Engineer: The target is an Hpt domain-containing protein from Ferrimonas: MAVILNETCIDNLAADAGEDLLGELITVFIDEMEHRQEQVREANVMGQYQELAHSIKGSALTFGADALAEIAKEIEHRSKDQDQEVTAKLPELELCLKQTREQYQNYLNKLP

The starting minibinder is: NRRREVEREIEEVKIELTEVFLKIVERIIERFREEEEDDDDDDDDEEDVIDAILDAYDIFIKLFERLKRKIERAAQ

Predicted starting complex, target first:
């Protein structure tokens, strides 16, 4: 199973952004994932699943949330294929969103 | 004078965020090159890169607005 927070990716992001901006960037990511979780709960058609999963995947890859990116990629592919079994995957996505927000919040709390 | 100083600070943040964004774009491109070997759908890979860049840009716009509001509030 892929990691929830890829420390190498976060280290690279920290090097690019500097310490002053890293905390703000992670805060924006956490807020975005909270918003996406609300949208996932409200979604009820394949096109919505596909669009949400695509957006979640992009953000997750940017921030190193590899477990989230992996399940989002799966949901995007199943939704594109009209695979009705994708709805059984949505609770896994919601759980992974929650776990990702928690781990990134923990990381944020440890920053100076 | 205070308004000019606030505008200068906002411009400096914009420049700094633009430089960071471009570094992140470079890393997004590099990550997709590493996945190139898996290759089924080459066209889909290019759209995925573009979409990842656009998603990152949206995050940076939101960060810019957040920092701009902080600067403006501190000047009040």
């Amino acid at each position: 199973m892929a990691v929830i927070l890829n420390e190498t990716c976060i280290d690279n992001l920290a090097a690019d952004a500097g310490e002053d901006l890293l905390g703000e960037l992670i805060t924006v990511f956490i807020d975005e994932m909270e918003h996406r979780q609300e949208q996932v709960r409200e979604a009820n058609v394949m096109g919505q699943y596909q669009e949400l999963a695509h957006s979640i995947k992009g953000s997750a890859l940017t921030f190193g949330a590899d477990a989230l990116a992996e399940i989002a990629k799966e949901i995007e592919h199943r939704s594109k294929d009209q695979d009705q079994e994708v709805t059984a995957k949505l609770p896994e996505l919601e759980l992974c969103l929650k776990q990702t927000r928690e781990q990134y919040q923990n990381y944020l709390n440890k920053l100076p | 004078n205070r308004r000019r100083e606030v505008e200068r600070e906002i411009e400096e943040v914009k420049i700094e965020l633009t430089e960071v964004f471009l570094k992140i774009v470079e890393r997004i491109i590099e990550r997709f090159r590493e996945e190139e070997e898996d290759d089924d759908d080459d066209d889909d890979d290019e759209e995925d890169v573009i979409d990842a860049i656009l998603d990152a840009y949206d995050i940076f716009i939101k960060l810019f607005e957040r920092l701009k509001r902080k600067i403006e509030r501190a000047a009040q």

Analyst: Every structure and outcome here is a computed prediction, untested by experiment.

Engineer: Binder Ile59, on the second helix, rests against target Val28, Ser59 and Phe63. Does binding get worse or better with Ile59→Leu?

Analyst: Most likely neither. Leucine keeps those contacts and also reaches target Glu32, so the two similarly sized hydrocarbons seem interchangeable here. We keep the starting design.

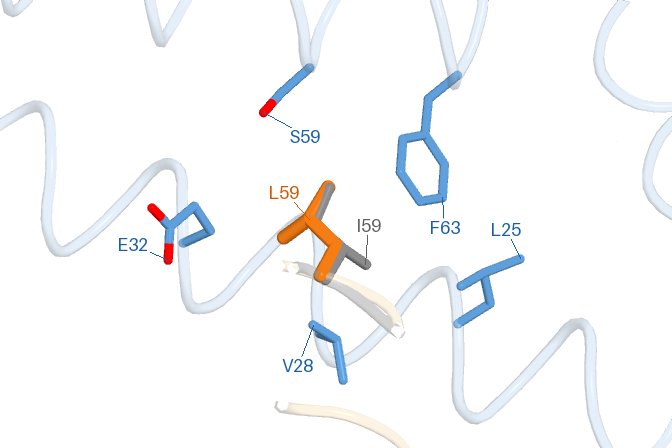
Ile59→Leu near target Val28, Glu32, Ser59 and Phe63, with the old side chain gray, the new one orange and target residues blue. Here and below, any dashes link polar atoms that lie close in one sampled model; the description keeps to bonds found in a majority of the models.

Engineer: Lys23, on the binder's first helix, touches target Asp16. What does Lys23→Arg do to the strength of the complex?

Analyst: Nothing notable is predicted. Arginine adds a hydrogen bond to that aspartate's backbone, but salt bridges from binder Arg31 and Asp44 disappear, perhaps offsetting it. Lysine stays.

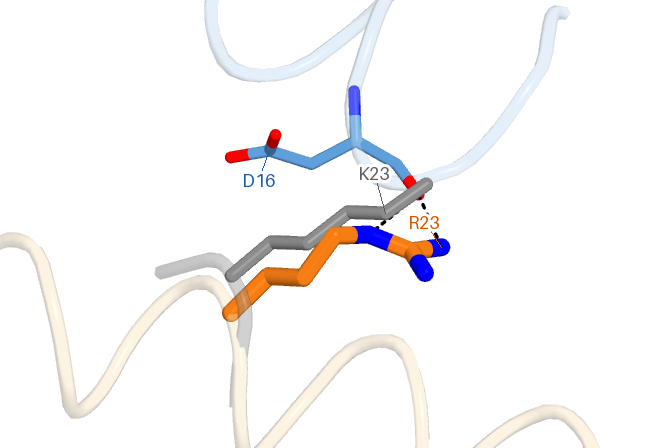
Lys23→Arg beside target Asp16.

Engineer: Binder Leu63 lies against target Glu24, Leu25 and Val28. Is Leu63→Ile worth it?

Analyst: Probably not; binding is predicted to fall, so we keep leucine. The variant has no reliable placement on the target, leaving no contacts to read. Isoleucine branches next to the backbone, which may suit this helical position less well.

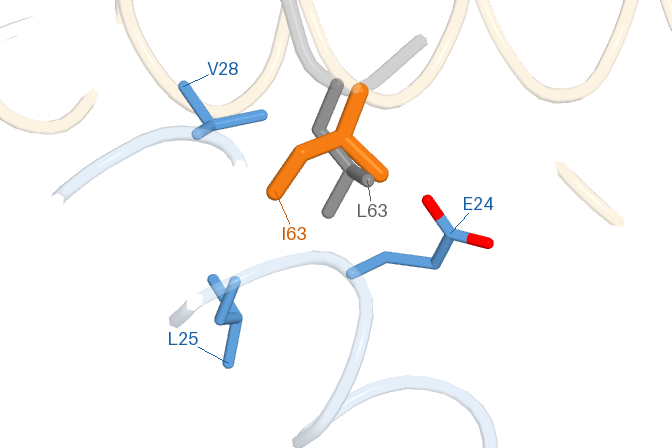
Leu63→Ile with target Glu24, Leu25 and Val28.

Engineer: Back to binder Ile59, against target Val28, Ser59 and Phe63. Does Ile59→Thr weaken binding?

Analyst: No, it is predicted to strengthen it, making this the best design so far. Of those three contacts, threonine keeps only Phe63, while binder Lys62 gains target Val28 and binder Arg66 gains target Thr27. A smaller, more polar residue may sit more comfortably near the target's Glu32, though the contacts don't fully explain the gain.

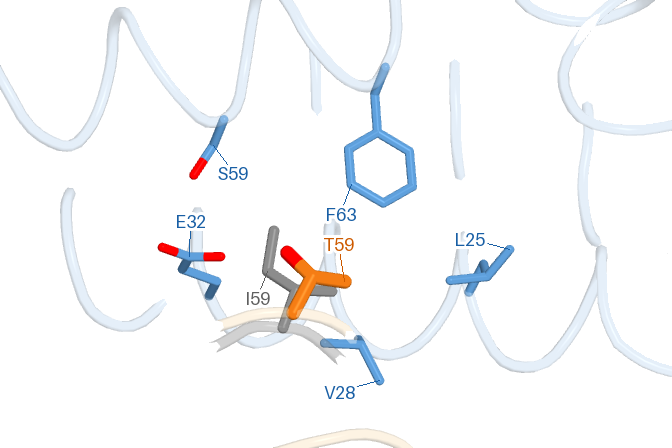
Ile59→Thr among target Val28, Glu32, Ser59 and Phe63.

Engineer: Binder Ala52 hydrogen-bonds through its backbone to target Thr62. Binder Asp55 touches target Gly58, hydrogen-bonds to target Ser59 and sits near the like charge of target Glu32. Should I expect Ala52→Gln/Asp55→Glu to leave binding intact, or change it?

Analyst: Change it, much for the better by prediction, so both carry forward. Gln52 lies against target Gly58 and Leu61 and hydrogen-bonds to Thr62. Glu55 keeps a bond to target Ser59 and forms a salt bridge with Arg36. Binder Thr59 also gains a hydrogen bond to target Glu32. Longer reach plausibly helps, but this round cannot divide the credit.

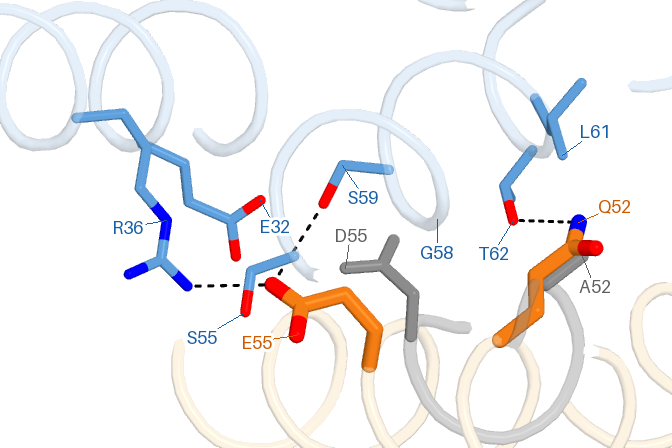
Ala52→Gln/Asp55→Glu with target Arg36, Gly58, Ser59, Leu61 and Thr62.

Engineer: Binder Glu55 now pairs with target Arg36 and touches target Ser55 and Ser59. Should I worry that Glu55→Asp might wreck binding?

Analyst: Binding is predicted to worsen, yes, so glutamate stays. Aspartate touches only target Gly58, and binder Gln52 and Thr59 lose their hydrogen bonds. The charge is unchanged, which suggests that glutamate's extra carbon is needed to reach the arginine.

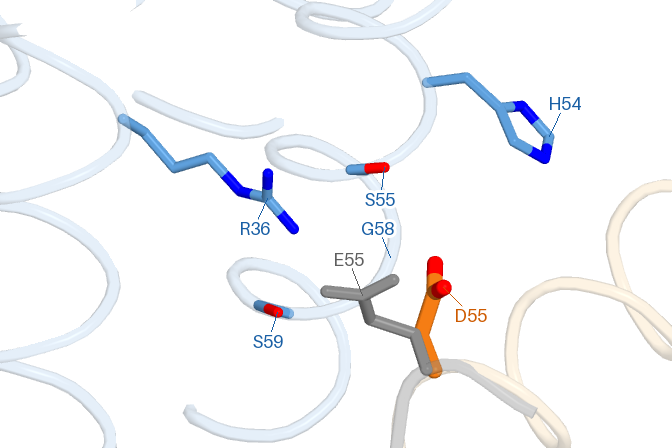
Glu55→Asp near target Arg36, Ser55, Gly58 and Ser59.

Engineer: Binder Asp48 forms a salt bridge with target Lys57 but is also close to target Glu76. Is binding worse or better with Asp48→Thr?

Analyst: Worse, most likely, so aspartate stays. Threonine only grazes target Lys57 and Leu61. The salt bridge appears to be worth more than relief from the neighboring negative charge.

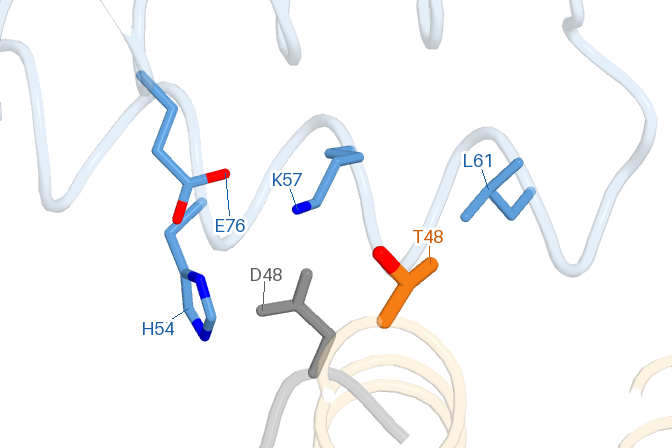
Asp48→Thr near target Lys57, Leu61 and Glu76.

Engineer: Binder Asp44 pairs with target Lys80, as binder Asp48 does with target Lys57. What does Asp44→Glu/Asp48→Glu do to the complex?

Analyst: It is predicted to weaken it greatly, and neither is kept. Glu48 still pairs with the target's Lys57, but Glu44 finds no stable partner, and binder Gln52 slips off target Gly58. The longer acids may disturb how the helix sits, though either could be responsible.

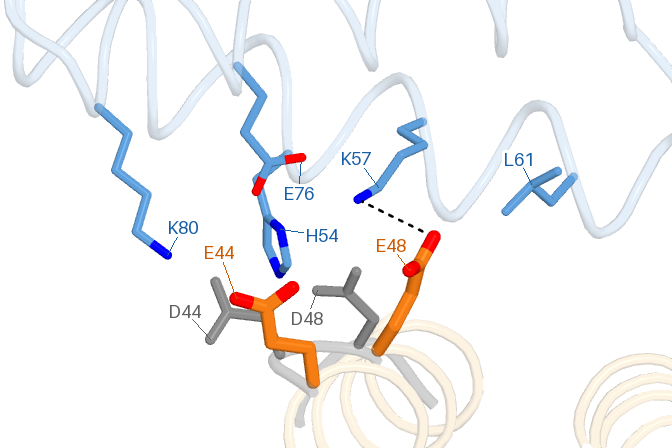
Asp44→Glu/Asp48→Glu with target Lys57, Glu76 and Lys80.

Engineer: On the binder's first helix, Ile24 rests on target Leu13. Is Ile24→Lys worth trying?

Analyst: Probably not; a steep fall in binding is predicted, so isoleucine stays. Lysine leaves the leucine and bonds to the backbone of target Thr62, while binder Gln52 loses its own bond to that threonine. Trading a hydrophobic contact for a charge, and disturbing a neighbor, probably explains the cost.

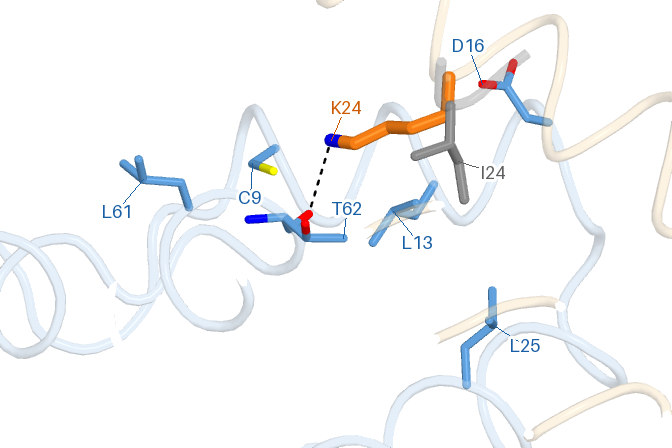
Ile24→Lys near target Leu13 and Thr62.

Engineer: Binder Glu55 has its salt bridge to target Arg36 and hydrogen bond to target Ser59. Does Glu55→Met weaken binding?

Analyst: Yes, in the prediction it does, so we keep glutamate. Methionine lies along target His54, Ser55 and Gly58 but makes neither polar interaction. Binder Asp48 also loses target Lys57, and binder Asp51 its bond to target His54. Length without the acid seems insufficient.

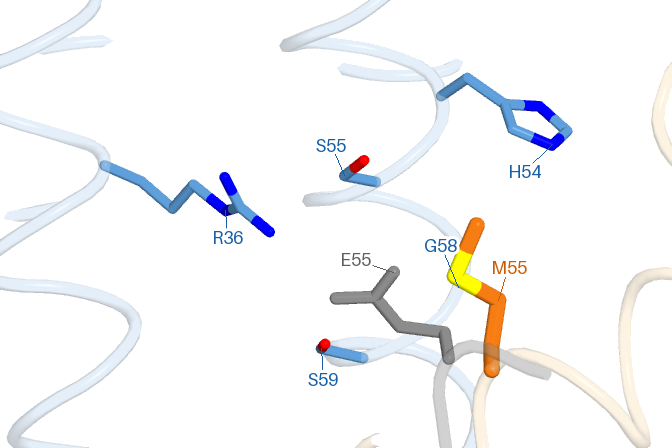
Glu55→Met with target Arg36, His54, Ser55, Gly58 and Ser59.

Engineer: Take binder Glu55, paired with target Arg36, and binder Leu63, against target Glu24, Leu25 and Val28. Would Glu55→Arg/Leu63→Gln leave binding intact, or change it?

Analyst: Change it, much for the worse by prediction; neither carries forward. The binder's position is too uncertain to describe contacts. Reversing a charge and making a hydrophobic contact polar could each hurt, and this round can't separate them.

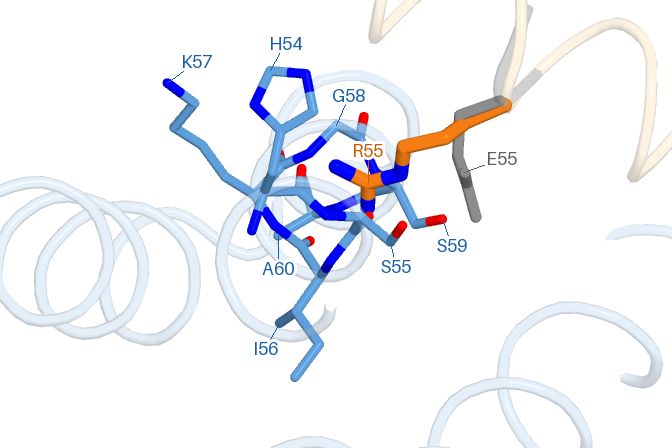
Glu55→Arg from the double variant, laid onto the earlier design's pose, near target His54, Ser55, Gly58 and Ser59.

Engineer: And Glu55→Arg alone, replacing the binder's partner for target Arg36? Should I be worried?

Analyst: Yes, binding is predicted to worsen sharply even with the binder's Leu63 intact, so glutamate stays. Arginine touches target Ser55 and Gly58, the salt bridge is gone, and binder Thr59 loses target Glu32. A positive charge near the target's Arg36 probably explains why this fares worse than aspartate or methionine.

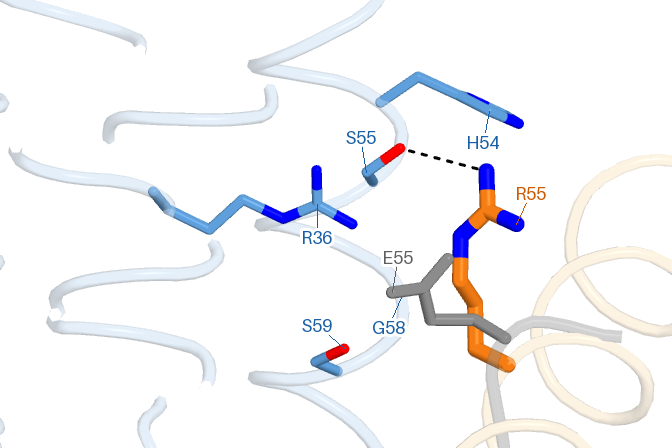
Glu55→Arg near target Arg36, Ser55 and Gly58.

Engineer: Binder Gln52 touches target Gly58 and Leu61 and bonds to Thr62. Binder Thr59 touches target Val28 and Phe63 and bonds to Glu32. Is binding worse or better with Gln52→Phe/Thr59→Leu?

Analyst: Far worse, most likely, so both are dropped. The new side chains cover much the same surface, but both hydrogen bonds vanish, as does binder Asp48's salt bridge. Hydrophobic bulk seems a poor replacement for these polar contacts, although neither substitution can be singled out here.

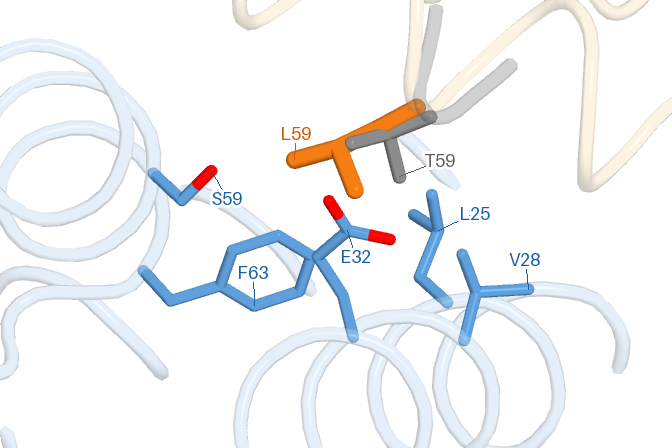
Thr59→Leu from the double variant, with target Val28, Glu32, Ser59 and Phe63.

Engineer: Binder Ala56 only brushes target Thr62. What does Ala56→Gly do to the strength of the complex?

Analyst: Weakens it, according to the prediction, so it isn't kept. Glycine makes no lasting contact with the target. Removing the methyl group may leave a gap, and glycine tends to destabilize helices.

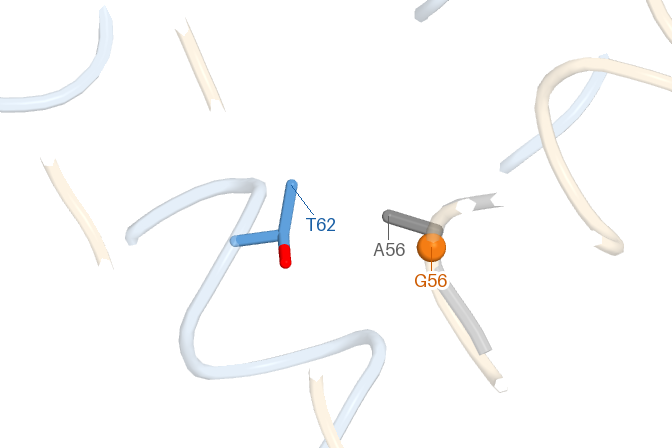
Ala56→Gly beside target Thr62.

Engineer: For that same binder alanine, with its light touch on target Thr62, is Ala56→Phe worth it?

Analyst: Probably, yes. A gain in binding is predicted, and this becomes the best design so far. The ring settles against target Thr62 and Phe63, although binder Glu55 loses target Ser59 and binder Leu63 loses target Val28. Together with the glycine result, this suggests unfilled space that a large hydrophobic side chain can use.

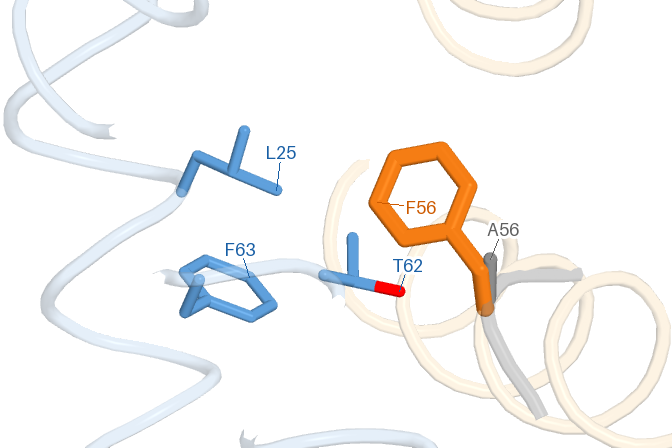
Ala56→Phe with target Leu25, Thr62 and Phe63.

Engineer: Binder Lys23 still touches target Asp16. In this background, does Lys23→Arg weaken binding?

Analyst: No, predicted binding looks unaffected, and lysine stays. Arginine again adds a hydrogen bond to the aspartate's backbone, with no other contact changes this time. That bond apparently adds little.

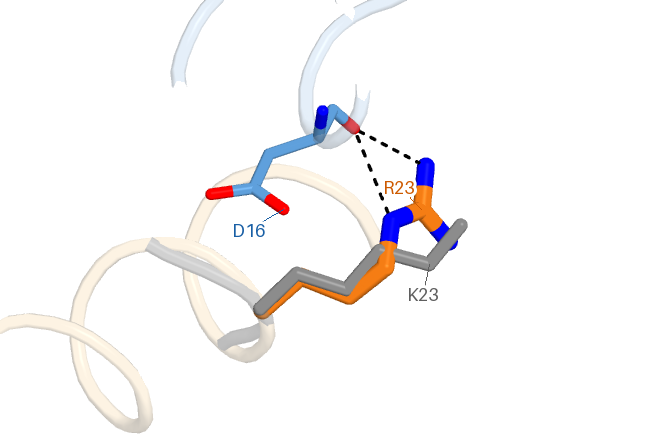
Lys23→Arg next to target Asp16.

Engineer: Which design comes out best overall?

Analyst: The one carrying Ala52→Gln/Asp55→Glu/Ala56→Phe/Ile59→Thr. It has a confidently modelled interface and is predicted to bind far better than the starting design. Its sequence is: NRRREVEREIEEVKIELTEVFLKIVERIIERFREEEEDDDDDDDDEEDVIDQILEFYDTFIKLFERLKRKIERAAQ

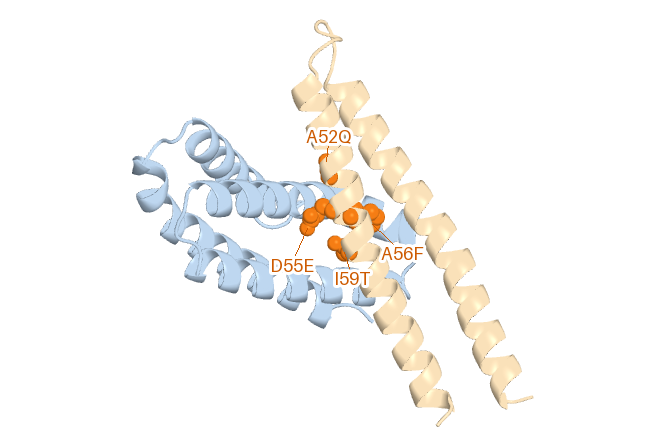
The whole final complex, with the target pale blue, the binder pale orange and the side chains that differ from the start as orange spheres.

Engineer: What does this target want from a binder?

Analyst: The predictions favor hydrophobic contacts interspersed with polar groups of the right reach. On the binder's first helix, they favor Ile24 against target Leu13, while position 23 takes lysine or arginine. On the second, they favor a large ring at 56 against target Thr62 and Phe63, and leucine at 63 against target Glu24 and Leu25.

Among the binder's polar residues, they favor Glu55 for target Arg36, Asp48 for target Lys57, and a small threonine at 59 for target Glu32. Binder Gln52 bonds to target Thr62, though it was never changed alone. Binder Arg27, Lys62, Arg66 and Lys70 pair with target acids but went untested.

In the binder, the predictions argue against shortening, neutralizing or reversing the acid at 55, and against lysine at 24, threonine at 48, glycine at 56 or isoleucine at 63. They also disfavor lengthening the acids at 44 and 48 together, or making both 52 and 59 bulky and hydrophobic.